Scientist: The target is a eukaryotic J domain-containing protein, with this sequence: DYYKVLGVPRSADAKKIKKAYRKLALEWHPDKNPDKTEEAEAKFREITEAYTVLTDDEKRRVYDQFGEAGLKGEAGSGGPGFGGGAGMNVDPREIFKQFFGGADPFG

The starting minibinder is: PSLKDLLKLLKKDLKAYKKDPDDEDAQMAIHNTMRRIIRLIRKEYLSALGKEIVKQVKAHGFKVLYYFIDNDYKQVKKNVDKIIKLAKKLL

Predicted starting complex, target first:
Amino acid sequence: DYYKVLGVPRSADAKKIKKAYRKLALEWHPDKNPDKTEEAEAKFREITEAYTVLTDDEKRRVYDQFGEAGLKGEAGSGGPGFGGGAGMNVDPREIFKQFFGGADPFG
Amino acid sequence: PSLKDLLKLLKKDLKAYKKDPDDEDAQMAIHNTMRRIIRLIRKEYLSALGKEIVKQVKAHGFKVLYYFIDNDYKQVKKNVDKIIKLAKKLL
């Protein structure tokens, strides 16, 4: 559940979703979590996936109506698909760069 | 600007931030000045001490960015003050 991943209500607007992403991205950034590299990378990817789907109006509408399967275009889902989960293939570091001016906010 | 000049600027940025912690321009000013301090130390203080101070300053910088999100002036000030104290070791 992408809303649970970001810790926001289902009614959250794009601004609230963006704020939640920023907090979690800083919290789970691999550089901050060297002891937990695998866990942090998984969380970082999960957070990024939720953000990219929920801030794209078309993908969000499909997700809200048909779930994750609808985004992928799976048989019986009722959703159109988006190239096999296009939002789910986004590099988490690229999204982080958009908010913090690079993979290292102080670089 | 010198390291001393940038530390004076950071103190000024913190004062402006205190007046309105929700002001994104005030938050951005602190962020940019911290970035300039780190870049200057990396460029001009190539010693083992300079490298260690960059590491510690950067750690506090991440905390500042985190506490901007919650508009937590006390925590922002605490971490900015630690950055200033650490960087002063190079002066």

All structures and binding changes here are computational predictions, not observations.

The first trial changes the binder's R to E at position 39, in helix 2. Is the variant predicted to be stronger or weaker than its parent, the best design so far?

Colleague: Neither; the predictions are about equal. The change reverses a charge, but neither design has a reliable placement on the target, so there are no trustworthy contacts to compare. We keep R39.

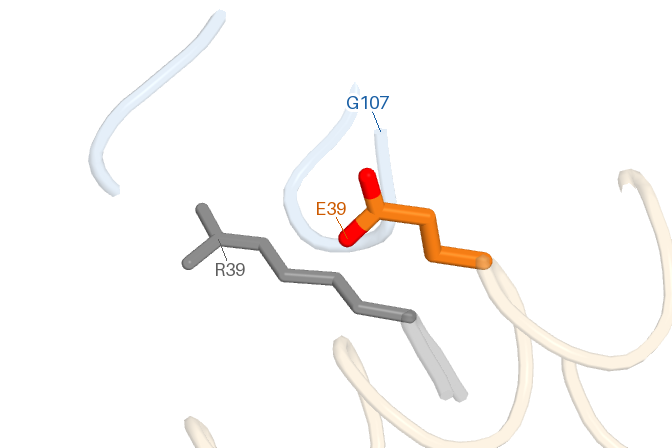
R to E at binder position 39 near target G107, with the old side chain gray, the new one orange and target residues blue. In every panel, a dashed line is a polar contact in that particular model; the text counts only contacts that most of the models share.

Scientist: Does predicted binding get worse or better with A to Q at position 59, in helix 3?

Colleague: Better. The complex now has a credible arrangement, in which Q59 lies against the target's K32 and hydrogen-bonds to its backbone. Glutamine offers reach and a polar amide that alanine lacks, which may help locate the binder. This variant becomes the parent.

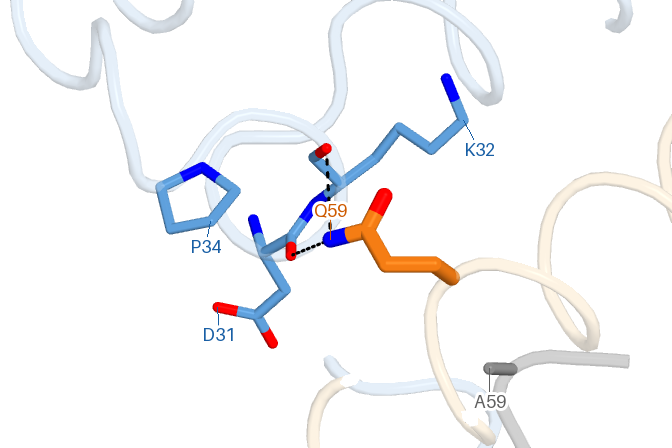
A to Q at binder position 59, with target D31, K32 and P34.

Scientist: Describe how a variant with R to W at position 35, in helix 2, compares with that parent.

Colleague: It is predicted to bind far more weakly. The binder's R35 hydrogen-bonds to the backbone of target P105 and rests against target F106. With tryptophan, the binder's placement becomes uncertain. A rigid, bulky ring probably cannot reproduce arginine's combination of a flexible stem and a hydrogen-bonding tip. R35 stays.

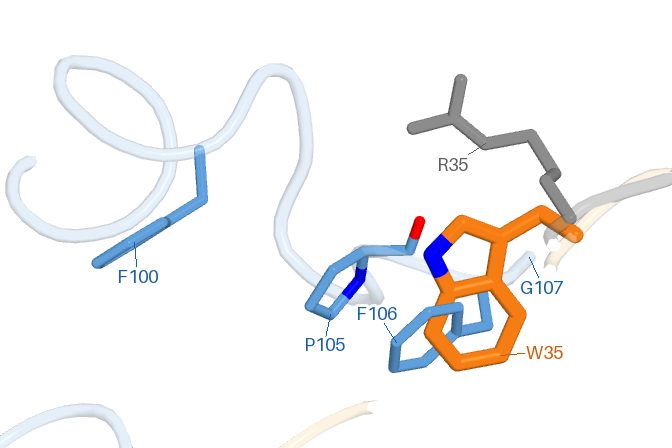
R to W at binder position 35, overlaid on the parent's pose, with target F100, P105, F106 and G107.

Scientist: Is L to K at position 40, also in helix 2, expected to make a stronger or weaker binder?

Colleague: Weaker, so we keep leucine. Neither residue makes a consistent contact with the target, so the interface doesn't explain the loss. Possibly leucine supports the binder's own fold in a way a charged lysine cannot.

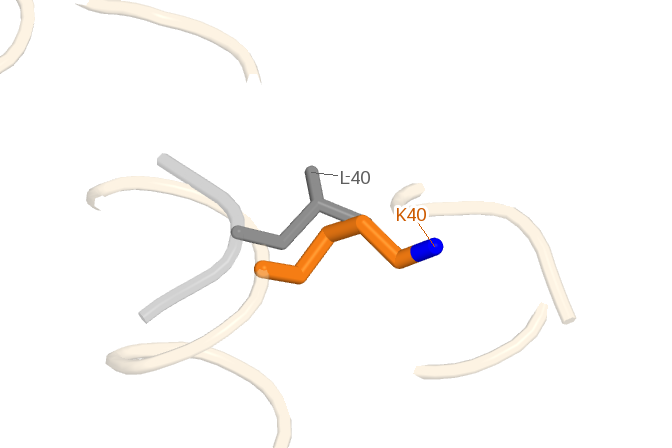
L to K at binder position 40, with no target residue close enough to show.

Scientist: What happens to predicted affinity with K to R at position 15, in helix 1?

Colleague: It holds roughly steady. The positive charge is preserved, and neither side chain engages the target in a sustained way. The parent is unchanged.

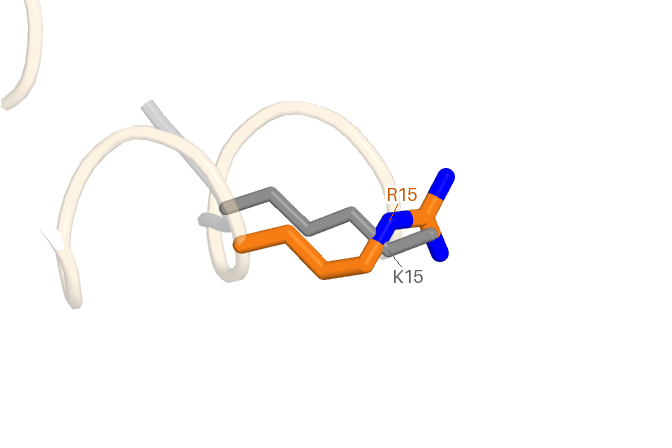
K to R at binder position 15, with no target residue near enough to draw.

Scientist: Which better describes M to Y at position 34, in helix 2: stronger than the parent, or weaker?

Colleague: Much weaker, by prediction. The binder's M34 nestles against target F106, whereas the tyrosine variant has no dependable docking arrangement. Methionine can bend around an aromatic ring, and the stiffer, wider tyrosine may not fit the same space. M34 stays.

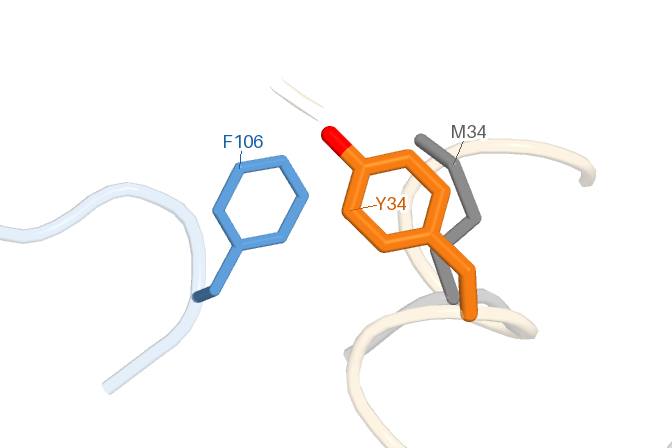
M to Y at binder position 34, overlaid on the parent's pose, with target F106.

Scientist: Does modelled binding get worse or better with R to K at position 42, further along helix 2?

Colleague: Most likely neither. The binder's R42 only grazes target D104, F106 and G107, and lysine has no persistent contact. Those glancing contacts seem to contribute little in this parent, at least while the positive charge remains. We keep arginine.

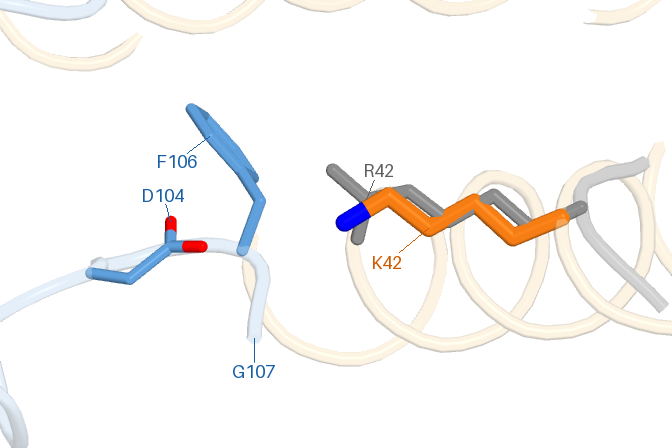
R to K at binder position 42, with target D104, F106 and G107.

Scientist: How does a variant with R to N at position 35 compare with the parent?

Colleague: It is predicted to bind more weakly, and its position on the target is again uncertain. Asparagine can donate hydrogen bonds, but it is uncharged and probably too short to both reach the target's P105 backbone and cover F106. So bulk alone is unlikely to explain the trouble at this position. R35 remains.

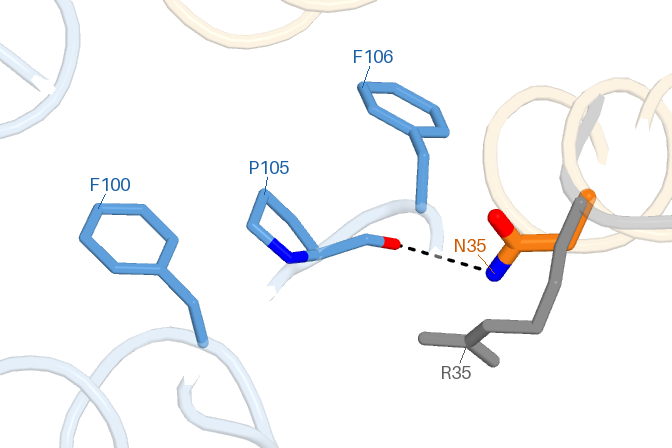
R to N at binder position 35, with target F100, P105 and F106.

Scientist: Is G to F at position 61, in helix 3, predicted to be stronger or weaker?

Colleague: Far weaker. The binder's G61 just brushes target F106, and with phenylalanine there is no convincing bound arrangement. Glycine has no side chain, so it may leave room for the target's ring that a ring on the binder would take away. We keep glycine.

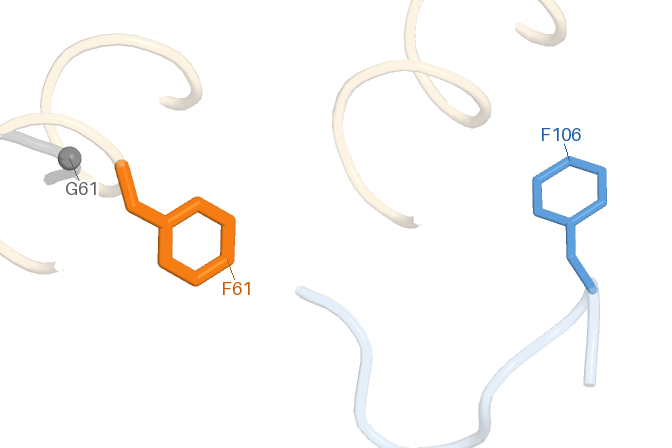
G to F at binder position 61, with target F106.

Scientist: Describe the change in predicted affinity from I to W at position 38, in helix 2.

Colleague: It falls. Both side chains sit against target F106, but with tryptophan the binder's H31 loses its contact with that ring, while the binder's K58 gains one with target D31. The larger residue seems to shift the fit around F106, and the new contact does not compensate. I38 stays.

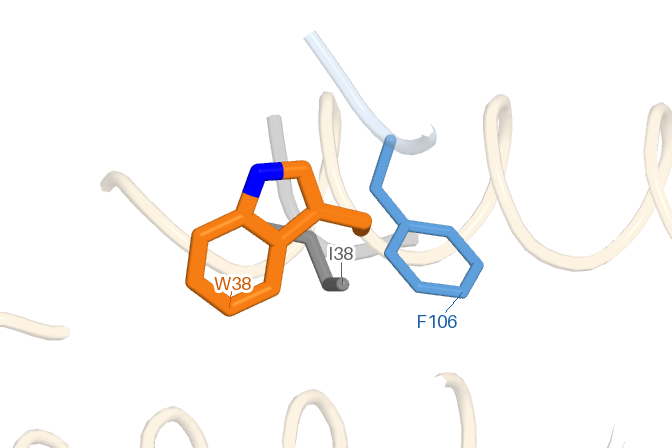
I to W at binder position 38, with target F106.

Scientist: Which describes R to F at position 35: a stronger binder or a weaker one?

Colleague: A much weaker one, in the predictions, with no reliable placement. Phenylalanine might seem a natural partner for target F106, but its side chain cannot hydrogen-bond to the P105 backbone. With tryptophan and asparagine also losing, the likely need is for arginine's length and polar, charged tip together. We keep it.

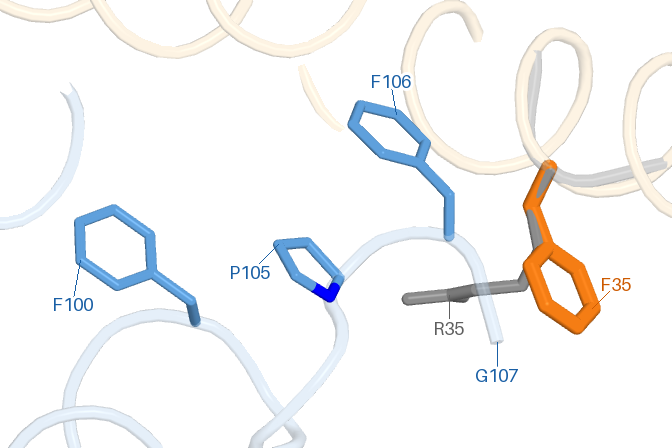
R to F at binder position 35, overlaid on the parent's pose, with target F100, P105, F106 and G107.

Scientist: Does predicted binding get worse or better with K to D at position 63, in helix 3?

Colleague: Far better. The binder's K63 makes only fleeting contact with target K32, and both are positively charged. Aspartate forms a salt bridge with that lysine. Replacing a likely repulsion with an attraction would account for the large gain. D63 joins Q59 in the new parent.

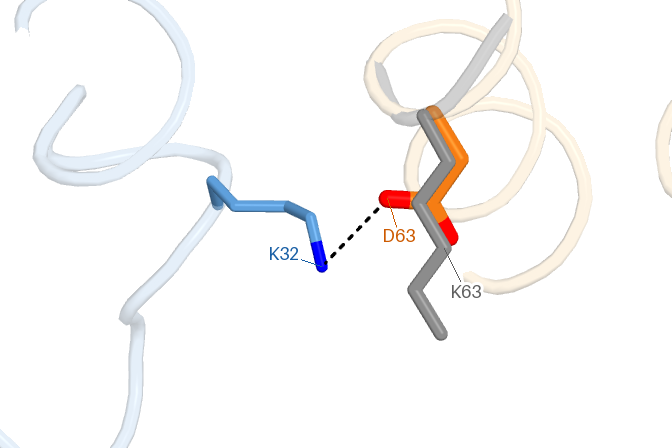
K to D at binder position 63, with target K32.

Scientist: Describe how A to K at position 26, in helix 2, compares with this parent.

Colleague: It is expected to bind about as the parent does. Neither residue has a lasting target contact, so the added charge appears to have no partner there. We keep alanine.

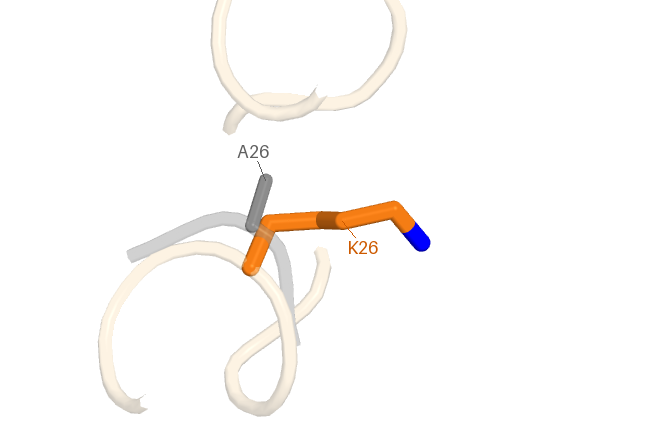
A to K at binder position 26, with no target residue close enough to show.

Scientist: Is Q to Y at position 59 modelled as stronger or weaker?

Colleague: Neither, about on par. In this parent, Q59 hydrogen-bonds to the backbone of target D31 and leans on K32. Tyrosine keeps the K32 contact and loses the hydrogen bond, while the binder's K55 picks up a contact with target P34. These may offset each other, or the shared contact with K32 may be what matters. Q59 stays.

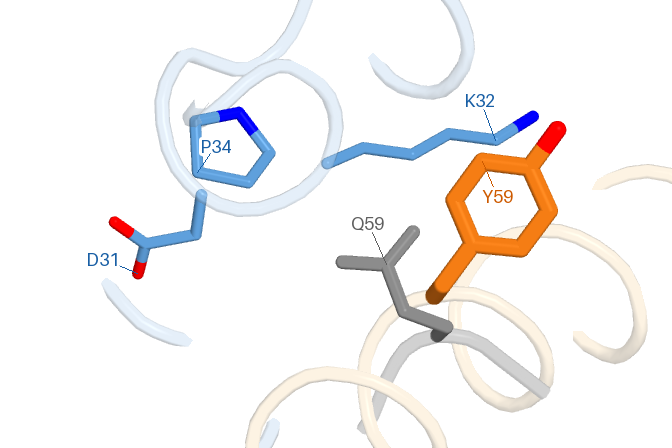
Q to Y at binder position 59, with target D31, K32 and P34.

Scientist: What does G to Y at position 61 do to predicted affinity?

Colleague: It falls sharply. Tyrosine does meet target P105 and F106. The binder's R35 and I38 also gain packing with P105, and R35 gains a hydrogen bond to the target's G101 backbone. But the binder's H31 loses its hydrogen bond to the P105 backbone, and both H31 and M34 lose F106. As with phenylalanine, a ring here probably pushes the target's loop out of its preferred seat, and new contacts don't make up for that. G61 stays.

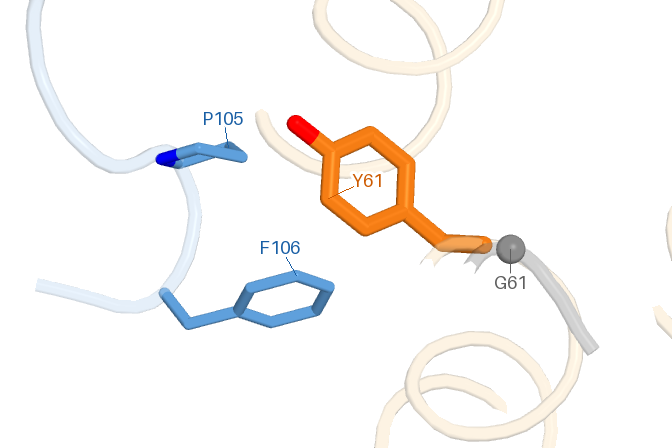
G to Y at binder position 61, with target P105 and F106.

Scientist: Which better describes F to M at position 68, in helix 3: stronger or weaker?

Colleague: Stronger, by prediction. Neither residue is in steady contact with the target, so contacts don't explain the gain. A flexible methionine might let the binder's helices settle together better, but that is a guess. M68 is carried into the parent alongside Q59 and D63.

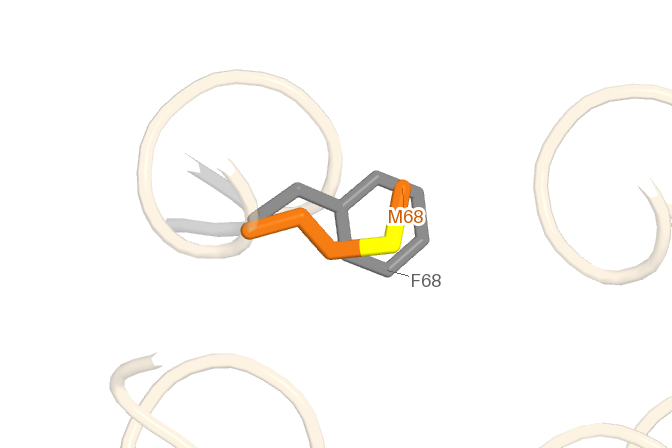
F to M at binder position 68, with no target residue near enough to draw.

Scientist: Does computed binding get worse or better with K to R at position 58, in helix 3?

Colleague: Most likely neither. The binder's K58 forms salt bridges with target D31 and D104 and lies alongside F106. Arginine keeps the salt bridges but not the F106 contact, and the binder's D70 gains packing against target K23. Either positive side chain seems to serve these acidic residues. We keep lysine.

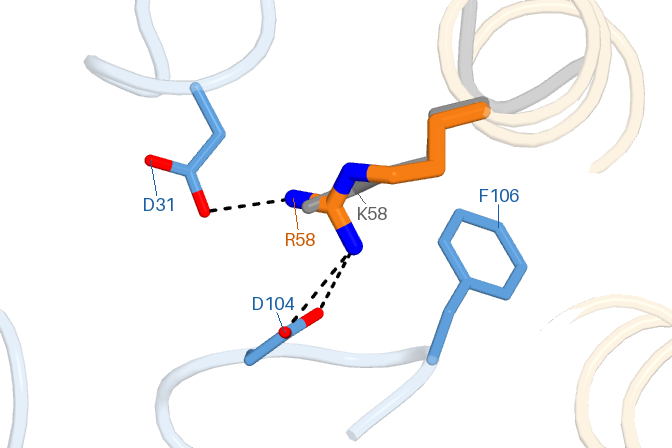
K to R at binder position 58, with target D31, D104 and F106.

Scientist: And how does K to L at position 58 compare with the parent?

Colleague: It is predicted to bind more weakly. Leucine touches target D31 and F106 but cannot form salt bridges. Since arginine keeps the charge without the ring contact and holds level, while leucine does the reverse and loses, charge looks like the more important feature. K58 stays.

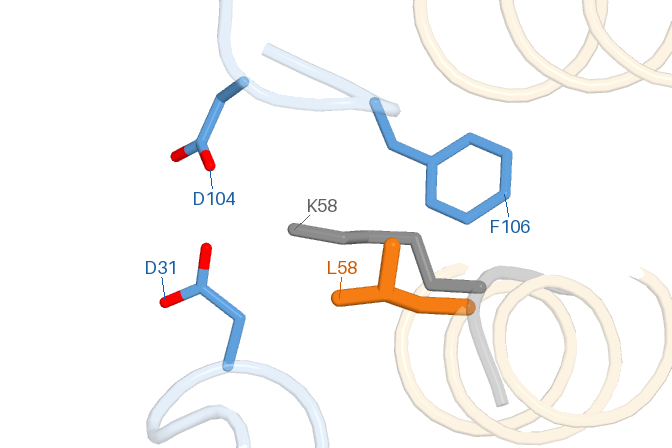
K to L at binder position 58, with target D31, D104 and F106.

Scientist: Which design is best overall?

Colleague: The one carrying A to Q at position 59, K to D at position 63 and F to M at position 68. It is predicted to bind far better than the start, with a confidently modelled interface. Its sequence is: PSLKDLLKLLKKDLKAYKKDPDDEDAQMAIHNTMRRIIRLIRKEYLSALGKEIVKQVKQHGFDVLYYMIDNDYKQVKKNVDKIIKLAKKLL

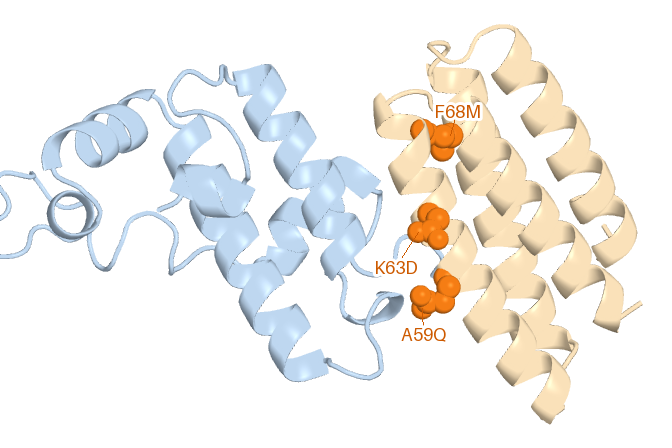
The final complex, with the target pale blue, the binder pale orange and the side chains that differ from the start as orange spheres.

Scientist: So what does this target want from a binder?

Colleague: The predictions favor a close fit around the target's P105 and F106. The binder's H31, M34, R35, I38, K58, F62 and L65 surround F106, with H31 and R35 also hydrogen-bonding to the P105 backbone. They favor arginine at 35, moderately sized hydrophobic residues at 34 and 38, and glycine at 61, apparently to leave room.

Around that center, they favor matched charges: lysine or arginine at 58 for target D31 and D104, and aspartate at 63 for target K32. Glutamine or tyrosine at 59 also meets K32. In the final model, the binder's R42 pairs with D104, though lysine did about as well in an earlier parent, and R39 hydrogen-bonds to the G107 backbone.

Helix 3 also covers the target's K19, R22, K23 and L26 through the binder's hydrophobic F62, L65, Y66 and I69, while D70 forms salt bridges with K19 and K23. No trial changes those residues, so their roles rest on the modelled structure alone. Away from the interface, the predictions prefer leucine to lysine at 40 and methionine to phenylalanine at 68.

They argue against new aromatic rings at binder positions 34, 35, 38 and 61, a short side chain at 35, loss of the positive charge at 58, and a lysine at 63 facing the target's K32.